Design review of an antibody Fv against a plant AAA+ lid domain protein

The target is an AAA ATPase AAA+ lid domain-containing protein from flowering plants (Mesangiospermae), possibly a single domain of it, with the sequence: MEILKIHSAGTAKHGEIDYEAITKLSEGFNGADLRNVCTEAGMFAIRAERDYVIHEDFMKAVRMQNEAKKLESSAHYNADFGKD

The starting binder is an antibody Fv: VH: QVQLVQSGGGLVQPGGSLRVSCAASGFDLHLESVDWVRQAPGKGFEWVGRSEKVFEVVTTEYAASVRGRFTISRHTSEDLLYLELNTVKTEDTAVYFCARTRYSGFLGGLSLSGLDIWGQGTMVTVSS VL: DIQMTQSPSSVSASVGDRVIITCRASQGISNRLAWYQQKPGRAPRLLIYDASSLQSGVPSRFSGRGSGTEFTLTINSLQPEDFATYYCQQLEDDAVTFGGGTKVEIK

Backbone model:
Amino acid sequence: MEILKIHSAGTAKHGEIDYEAITKLSEGFNGADLRNVCTEAGMFAIRAERDYVIHEDFMKAVRMQNEAKKLESSAHYNADFGKD
Amino acid sequence: QVQLVQSGGGLVQPGGSLRVSCAASGFDLHLESVDWVRQAPGKGFEWVGRSEKVFEVVTTEYAASVRGRFTISRHTSEDLLYLELNTVKTEDTAVYFCARTRYSGFLGGLSLSGLDIWGQGTMVTVSS
Amino acid sequence: DIQMTQSPSSVSASVGDRVIITCRASQGISNRLAWYQQKPGRAPRLLIYDASSLQSGVPSRFSGRGSGTEFTLTINSLQPEDFATYYCQQLEDDAVTFGGGTKVEIK
Repeated sequence: MEILKIHSAGTAKHGEIDYEAITKLSEGFNGADLRNVCTEAGMFAIRAERDYVIHEDFMKAVRMQNEAKKLESSAHYNADFGKD
Repeated sequence: QVQLVQSGGGLVQPGGSLRVSCAASGFDLHLESVDWVRQAPGKGFEWVGRSEKVFEVVTTEYAASVRGRFTISRHTSEDLLYLELNTVKTEDTAVYFCARTRYSGFLGGLSLSGLDIWGQGTMVTVSS
Repeated sequence: DIQMTQSPSSVSASVGDRVIITCRASQGISNRLAWYQQKPGRAPRLLIYDASSLQSGVPSRFSGRGSGTEFTLTINSLQPEDFATYYCQQLEDDAVTFGGGTKVEIK
């Protein structure tokens, strides 16, 4: 397995990143959501003791952001229908 | 060497429309995020909106005061950014600036950190 | 929206003076604060980002401090070219907001 180094300003990346897949999973995300995806991807890399991000870090971050948005919706719904 | 050059603007009646343009020199605007900010005569600054680029995704956000009336769009073939002001009001009278959005953050983090390159400003006057 | 309260609104100072300008946020903004200088008829110039980081090309007599809700810009040894209006800007949320400005003028 070969990991290719991809470099951009402010972000250290490694290997091929499928941005189309990330974009498809990010449908409905605003700018703040996308910024958080990038931050969370970096956190996944740190937990794996890397100083670069890989495609799976982004995929995990996108999935986590989608799940957080679902939980937010569920909490709001439950609060609206809770007791009385 | 790097700069943002604005054009357009001028006098417009309430309810009218006009366009302000923003072009980059010395860098590729289609790779950048850009904020629009306005300054009424003798006043401070009010954020108008942002065309943000993260990966290949372009998103647009607007201040509540202009949402539904103003449109930010990109012209990728000409490396231009437009602000279209529609249904204008007298309170829209201001100098309009485009400015490059800057980020900071460790290891892929993206936090808004400032506006590091500003256009020269374009005066828009809304008067009946 | 996060409100930014900037003080003083103006200050009269002499060349060589130390000038301190303060911004307070209505809620915590971490270090998400920038400082700008604007001269009449011109676009603003970024001085400080992330509360304390000096923008490239800005003289070292400018410095920023603070985090959370209280921030300061200090100009050590004011120069003739520093007479201008200064603004803070929070960038914690998308609806970034500016302080009301501080005009630094000749005493």

The site is mostly helical, and target Arg35 is its focus. VH Glu52 and VL Asp94 form salt bridges with this arginine, VH Tyr103, Leu110 and Leu112 lie against it, and VH Arg50 brings a like charge close by. In CDR-H2, VH Val54, Phe55 and Val57 cover a largely hydrophobic patch made of target Tyr19, Ile22, Thr23, Leu34, Cys38 and Phe58. In CDR-H3, VH Phe106 and Leu107 reach the surface around target Ile46.

Residues are numbered sequentially along each chain, not by an antibody scheme. Every structure and every effect on binding described here is computed, not measured. Each mutant is made from the current lead and compared with it, beginning with the starting Fv.

For VH Phe55Leu, the model predicts improved binding to the target. The phenylalanine sits against target Tyr19, Ile22, Cys38 and Phe58. Leucine keeps these neighbours and adds target Val37, while the adjacent VH Glu56 comes to rest on target Tyr19. A smaller, branched side chain probably settles between the helices more easily than a rigid ring. This mutant becomes the current lead.

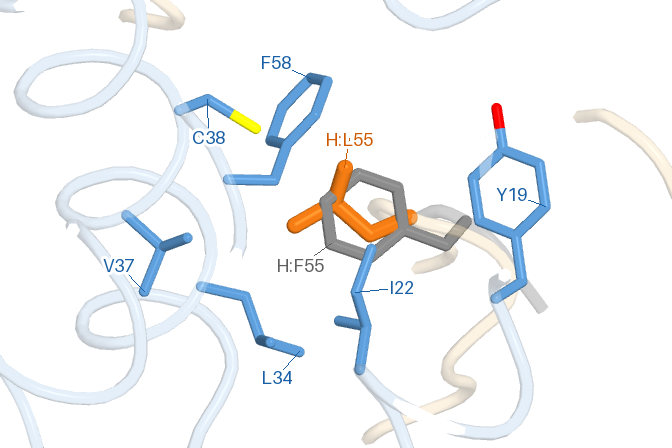
VH Phe55Leu among target Tyr19, Ile22, Val37, Cys38 and Phe58, with the old side chain in gray, the new one in orange and target residues in blue. Here and below, any dashes link polar atoms that lie close in one sampled model; some don't hold up in repeat predictions, and the text doesn't count them.

In mutant VH Leu55Tyr + VH Thr59Gln, predicted binding is greatly diminished. In the lead, VH Leu55 occupies the hydrophobic pocket, and VH Thr59 touches target Asn30 and hydrogen-bonds to the backbone of target Gly31. The mutant cannot be placed reliably on the target, so its contacts are unknown. Tyrosine may crowd the pocket, and the longer glutamine may miss the hydrogen bond, but the two effects cannot be separated. Neither replacement is kept.

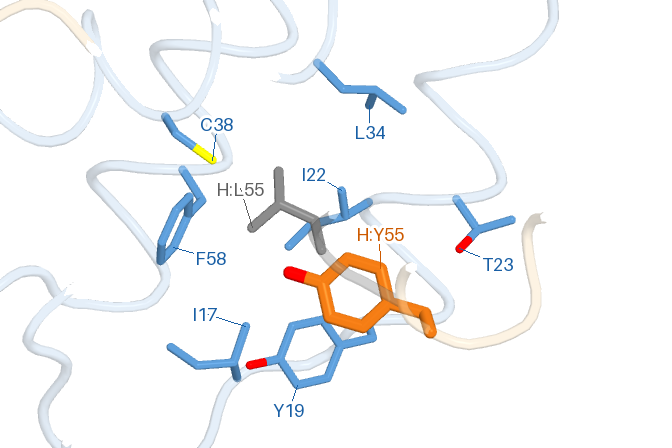
VH Leu55Tyr, laid onto the earlier design's pose, with target Tyr19, Ile22, Leu34, Cys38 and Phe58.

Edited by VH Glu32Thr + VH Leu110Ile, the binder is expected to bind less strongly. VH Glu32 hydrogen-bonds to target His7, whereas the shorter threonine makes no lasting contact. At VH 110, isoleucine meets target Arg35 and Cys38 just as leucine does. The lost hydrogen bond is the more visible explanation, although the altered branching at VH 110 could also cost something. The lead is unchanged.

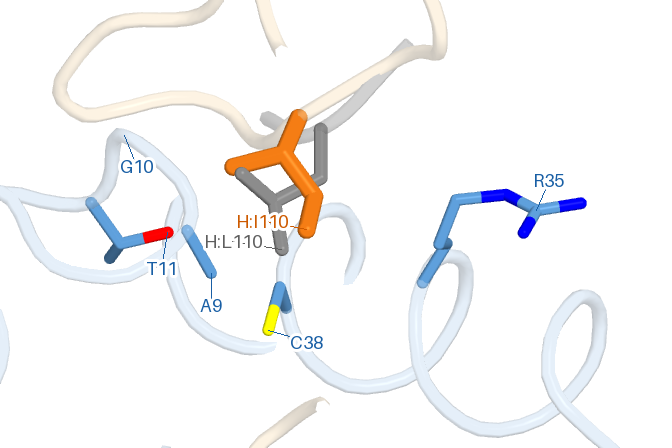
VH Leu110Ile beside target Ala9, Gly10, Thr11, Arg35 and Cys38.

Assessed for target binding, the VH Glu52Asn + VH Leu110Phe mutant is predicted to be far weaker than the current lead. The model finds no dependable bound arrangement for it. In the lead, VH Glu52 lies against target Gly31 and Arg35 and pairs with the arginine's charge, which a neutral asparagine cannot do. Phenylalanine may also be too bulky for the place VH Leu110 holds beside target Arg35 and Cys38. Either could account for the loss, and both are dropped.

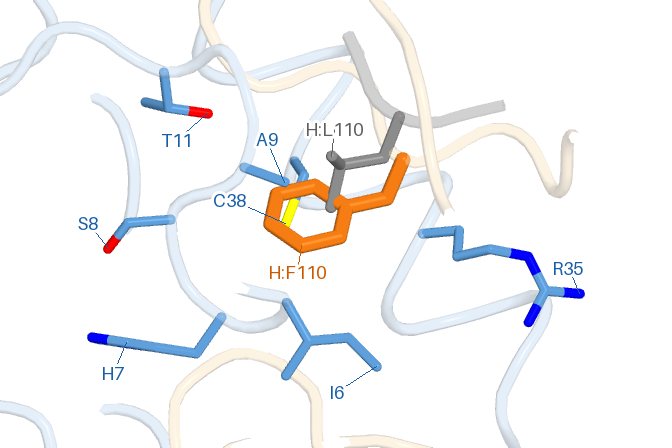
VH Leu110Phe with target Ile6, His7, Ala9, Arg35 and Cys38.

If the binder takes on VH Tyr103Asp, its modelled engagement with the target is severely impaired. The tyrosine rests against target Arg35, and with aspartate the binding geometry becomes uncertain. An acid near an arginine can look attractive, but aspartate is short, costly to desolvate and lacks the broad face that a ring offers to a guanidinium group. As the only change here, it bears responsibility for the result, and the lead keeps its tyrosine.

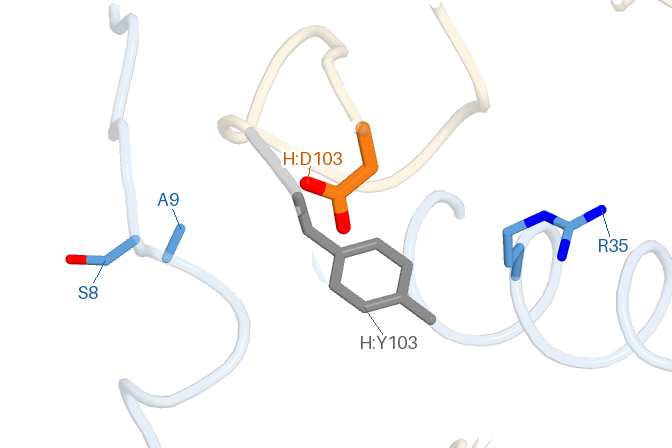
VH Tyr103Asp near target Ser8, Ala9 and Arg35.

With VH Leu31Glu + VH Gly109Glu applied, computed binding goes up. VH Leu31 touches target His7, a contact that glutamate gives up. VH Gly109 only grazes target Cys38 and Thr39, whereas the new glutamate lies against Thr39, and the backbone of VH Leu110 gains a hydrogen bond to that same threonine. Better seating of CDR-H3 is a plausible cause, though neither replacement is tested alone and neither glutamate shows a salt bridge to the target. Both pass into the current lead.

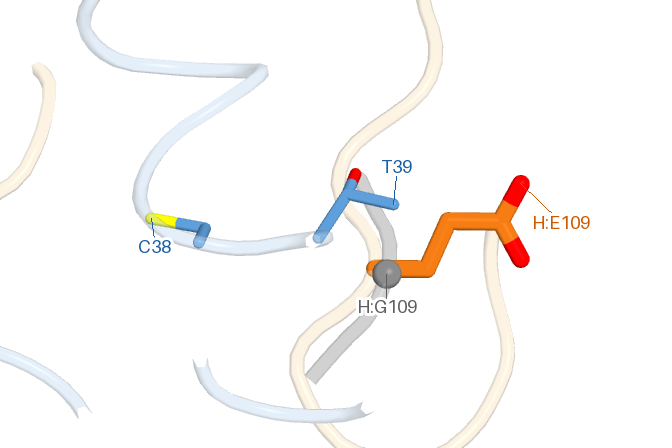
VH Gly109Glu next to target Cys38 and Thr39.

For VH Tyr103Asp on this updated lead, the model predicts greatly impaired binding. The tyrosine again lies against target Arg35, and again the aspartate mutant yields no trustworthy complex. The replacements at VH 31 and 109 evidently do not make up for the change, and it is rejected.

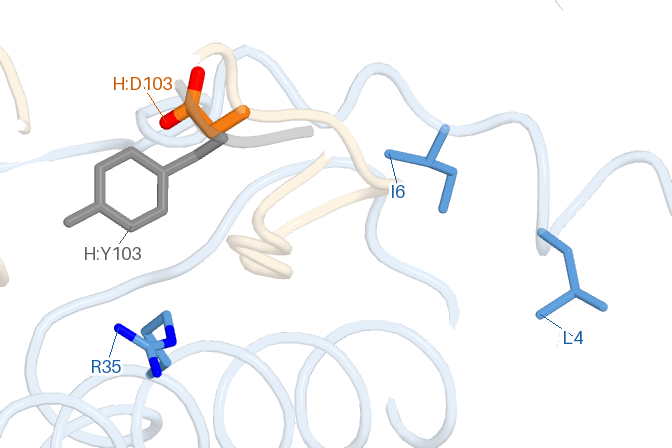
VH Tyr103Asp with target Leu4, Ile6 and Arg35.

Mutant VH Glu31Ser + VH Tyr103Leu has sharply diminished predicted binding. Neither glutamate nor serine at VH 31 holds a contact with the target. Leucine at VH 103 only brushes target Arg35, where tyrosine sits against it, and VH Glu109 loses its contact with target Thr39. VH 103 is the likelier source of the loss, which suggests that hydrophobic character alone cannot stand in for the tyrosine. The lead stays as it is.

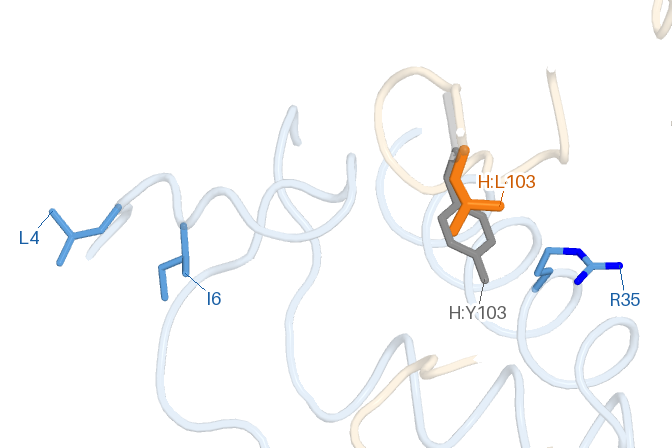
VH Tyr103Leu with target Leu4, Ile6 and Arg35.

Edited by VH Val54Thr + VL Asp94Thr, the binder is expected to bind much less strongly. Threonine at VH 54 keeps valine's contact with target Leu34, but brings a hydroxyl to a hydrophobic neighbour. Threonine at VL 94 trades the salt bridge to target Arg35 for glancing contact with target Ala32 and Arg35. CDR-H3 loosens too: VH Leu107 leaves target Val53, and both the VH Glu109 contact and the VH Leu110 hydrogen bond to target Thr39 disappear. The lost charge pair probably matters, though its share is not isolated. Neither replacement is carried forward.

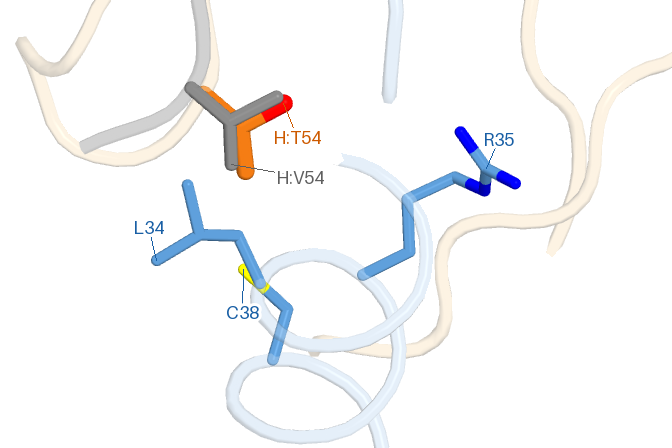
VH Val54Thr beside target Leu34, Arg35 and Cys38.

When the VH Leu55Tyr + VH Glu109Ile mutant is assessed, its predicted binding falls far below that of the current lead. In the lead, VH Leu55 contacts target Ile22, Val37, Cys38 and Phe58, and VH Glu109 contacts target Thr39. The mutant's placement is too uncertain to show what replaces these. Both mutants with tyrosine at VH 55 fare badly, consistent with a tight pocket, but each carries a second change. The pair is discarded.

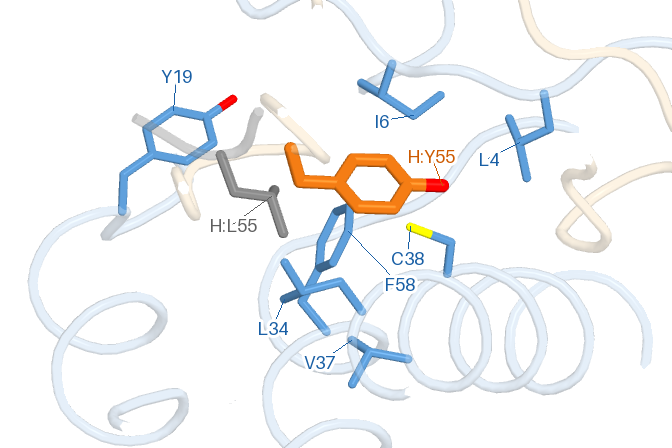
VH Leu55Tyr among target Tyr19, Leu34, Val37, Cys38 and Phe58.

If the binder takes on VH Val57Ile + VL Glu92Tyr, its engagement is predicted to be enhanced. Isoleucine at VH 57 touches target Thr23 and Leu34, as valine does, and VL 92 has no persistent target contact before or after. The contacts therefore do not explain the gain. The extra methylene may fill the patch better, or the VL change may act indirectly on the loops. Both replacements join the current lead.

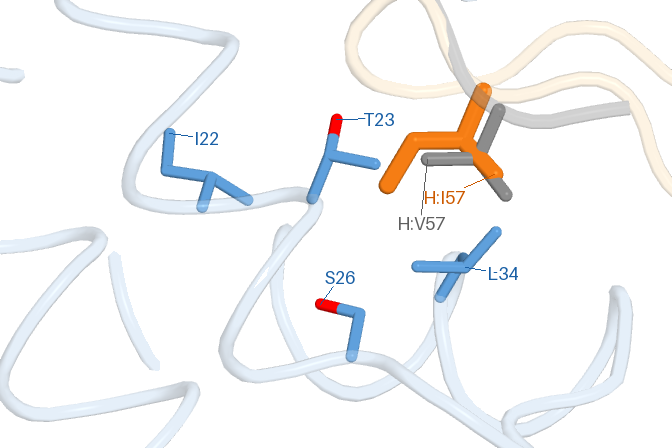
VH Val57Ile against target Ile22, Thr23, Ser26 and Leu34.

With VH Asp28Asn + VH Tyr103Asp applied, computed binding goes down steeply. VH 28 makes no stable target contact in either form. In the current lead, VH Tyr103 has a wider role than before: it lies against target Ser8, Ala9 and Arg35 and is hydrogen-bonded through its backbone to target His7. Aspartate retains only the Ser8 contact. The Fv shifts, VH Glu52 loses its close fit against target Arg35, and VH Arg102 parts from target Ile6 and His7. This agrees with the results for VH Tyr103Asp alone, and the mutant is set aside.

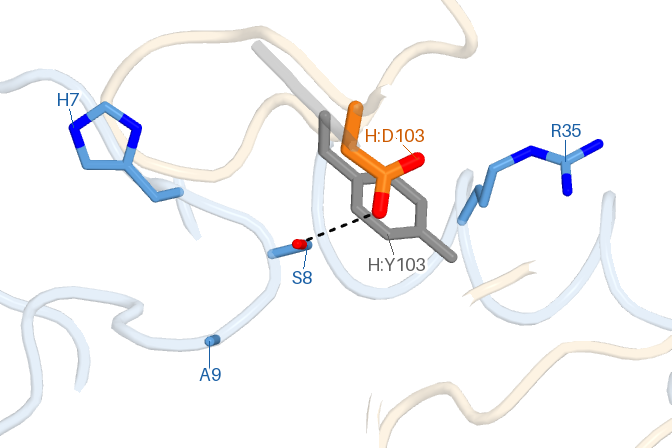
VH Tyr103Asp with target His7, Ser8, Ala9 and Arg35.

For VH Val54Leu + VH Glu56Arg, the model predicts impaired binding. Leucine at VH 54 keeps target Leu34 and also reaches target Arg35, while arginine at VH 56 rests on target Tyr19 as glutamate does. Further away, VH Arg102 loses target Ile6 and Ser8, and VH Leu110 exchanges target Ala9 for Ile6. The added bulk or the charge reversal may disturb the fit of CDR-H3, so a new contact with Arg35 is no guarantee of a gain. The lead is retained.

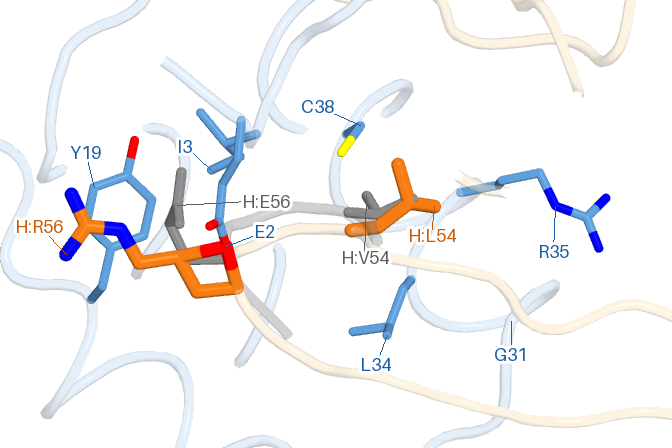
VH Val54Leu + VH Glu56Arg with target Tyr19, Gly31, Leu34, Arg35 and Cys38.

In mutant VH Glu56Arg + VH Tyr103Asp, modelled binding is greatly diminished. VH 56 still meets target Tyr19, but aspartate at VH 103 holds none of the tyrosine's contacts with target His7, Ser8, Ala9 and Arg35. The binder moves, breaking the hydrogen bond from VH Thr59 to target Gly31 and drawing VH Arg102 away from target Ile6 and His7. The aspartate is probably enough to explain this, and neither change is kept.

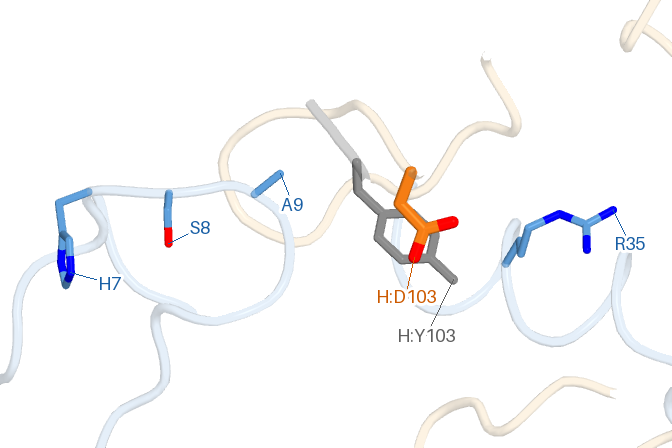
VH Tyr103Asp alongside target His7, Ser8, Ala9 and Arg35.

Edited by VH Val54Leu + VH Tyr103Asp, the binder is expected to bind far less strongly. Leucine at VH 54 again adds target Arg35 to its Leu34 contact, while aspartate at VH 103 merely skims target His7 and Ser8. In the displaced complex VH Leu107 gains target Gly42, but VH Glu52 fits less closely against target Arg35, VH Thr59 loses its bond to target Gly31, and VH Arg102 leaves target Ile6. The larger residue at VH 54 does not offset the missing tyrosine, and the lead stands.

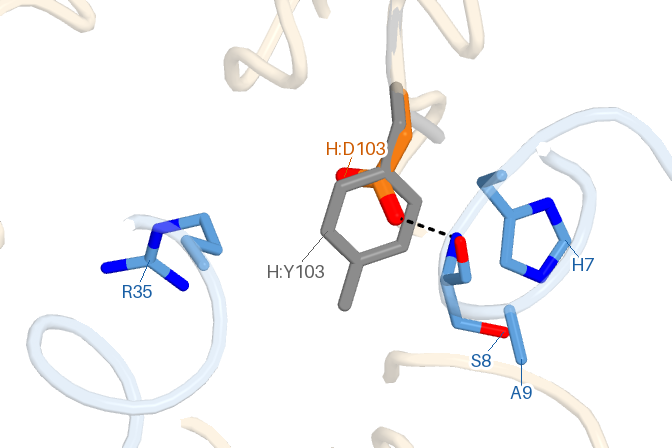
VH Tyr103Asp shown with target His7, Ser8, Ala9 and Arg35.

The best design overall carries VH Leu31Glu + VH Phe55Leu + VH Val57Ile + VH Gly109Glu + VL Glu92Tyr. It is predicted to bind far better than the starting Fv, with moderate confidence in the modelled interface. Its sequence is: VH: QVQLVQSGGGLVQPGGSLRVSCAASGFDLHEESVDWVRQAPGKGFEWVGRSEKVLEIVTTEYAASVRGRFTISRHTSEDLLYLELNTVKTEDTAVYFCARTRYSGFLGELSLSGLDIWGQGTMVTVSS VL: DIQMTQSPSSVSASVGDRVIITCRASQGISNRLAWYQQKPGRAPRLLIYDASSLQSGVPSRFSGRGSGTEFTLTINSLQPEDFATYYCQQLYDDAVTFGGGTKVEIK

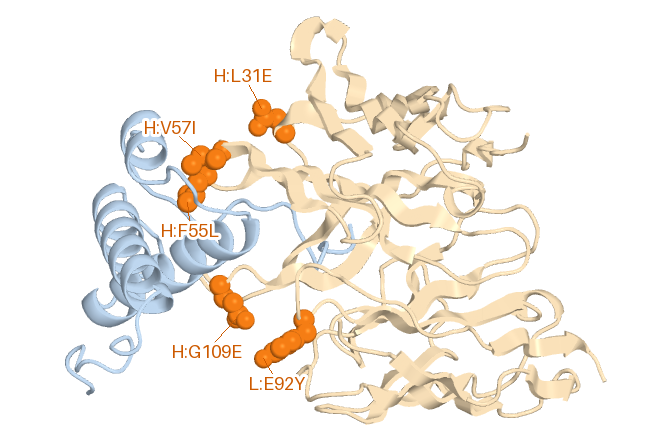
The whole final complex, with the target in pale blue, the binder in pale orange and the side chains that differ from the start as orange spheres.

The predictions favor a binder that surrounds target Arg35 with acids at VH 52 and VL 94, leucines at VH 110 and 112, and tyrosine at VH 103. The evidence is strongest for that tyrosine, which together with VH Arg102 also holds the target loop from Ile6 to Ala9. Support for the acids and VH Leu110 comes from paired replacements, and VH Leu112 is untested. On the hydrophobic patch, the predictions favor aliphatic side chains of modest size: leucine at VH 55, the only gain traced to a single replacement, with valine at VH 54 and isoleucine at VH 57. They also favor designs in which VH Thr59 bonds to target Gly31 and the stretch from VH Gly108 through Glu109 to Leu110 sits against target Thr39.

The clearest thing to avoid is aspartate at VH 103. On the weaker evidence of paired replacements, the predictions also disfavor leucine at VH 103, tyrosine at VH 55, threonine or leucine at VH 54, arginine at VH 56, loss of VH Glu32, and removal of either acid that pairs with target Arg35.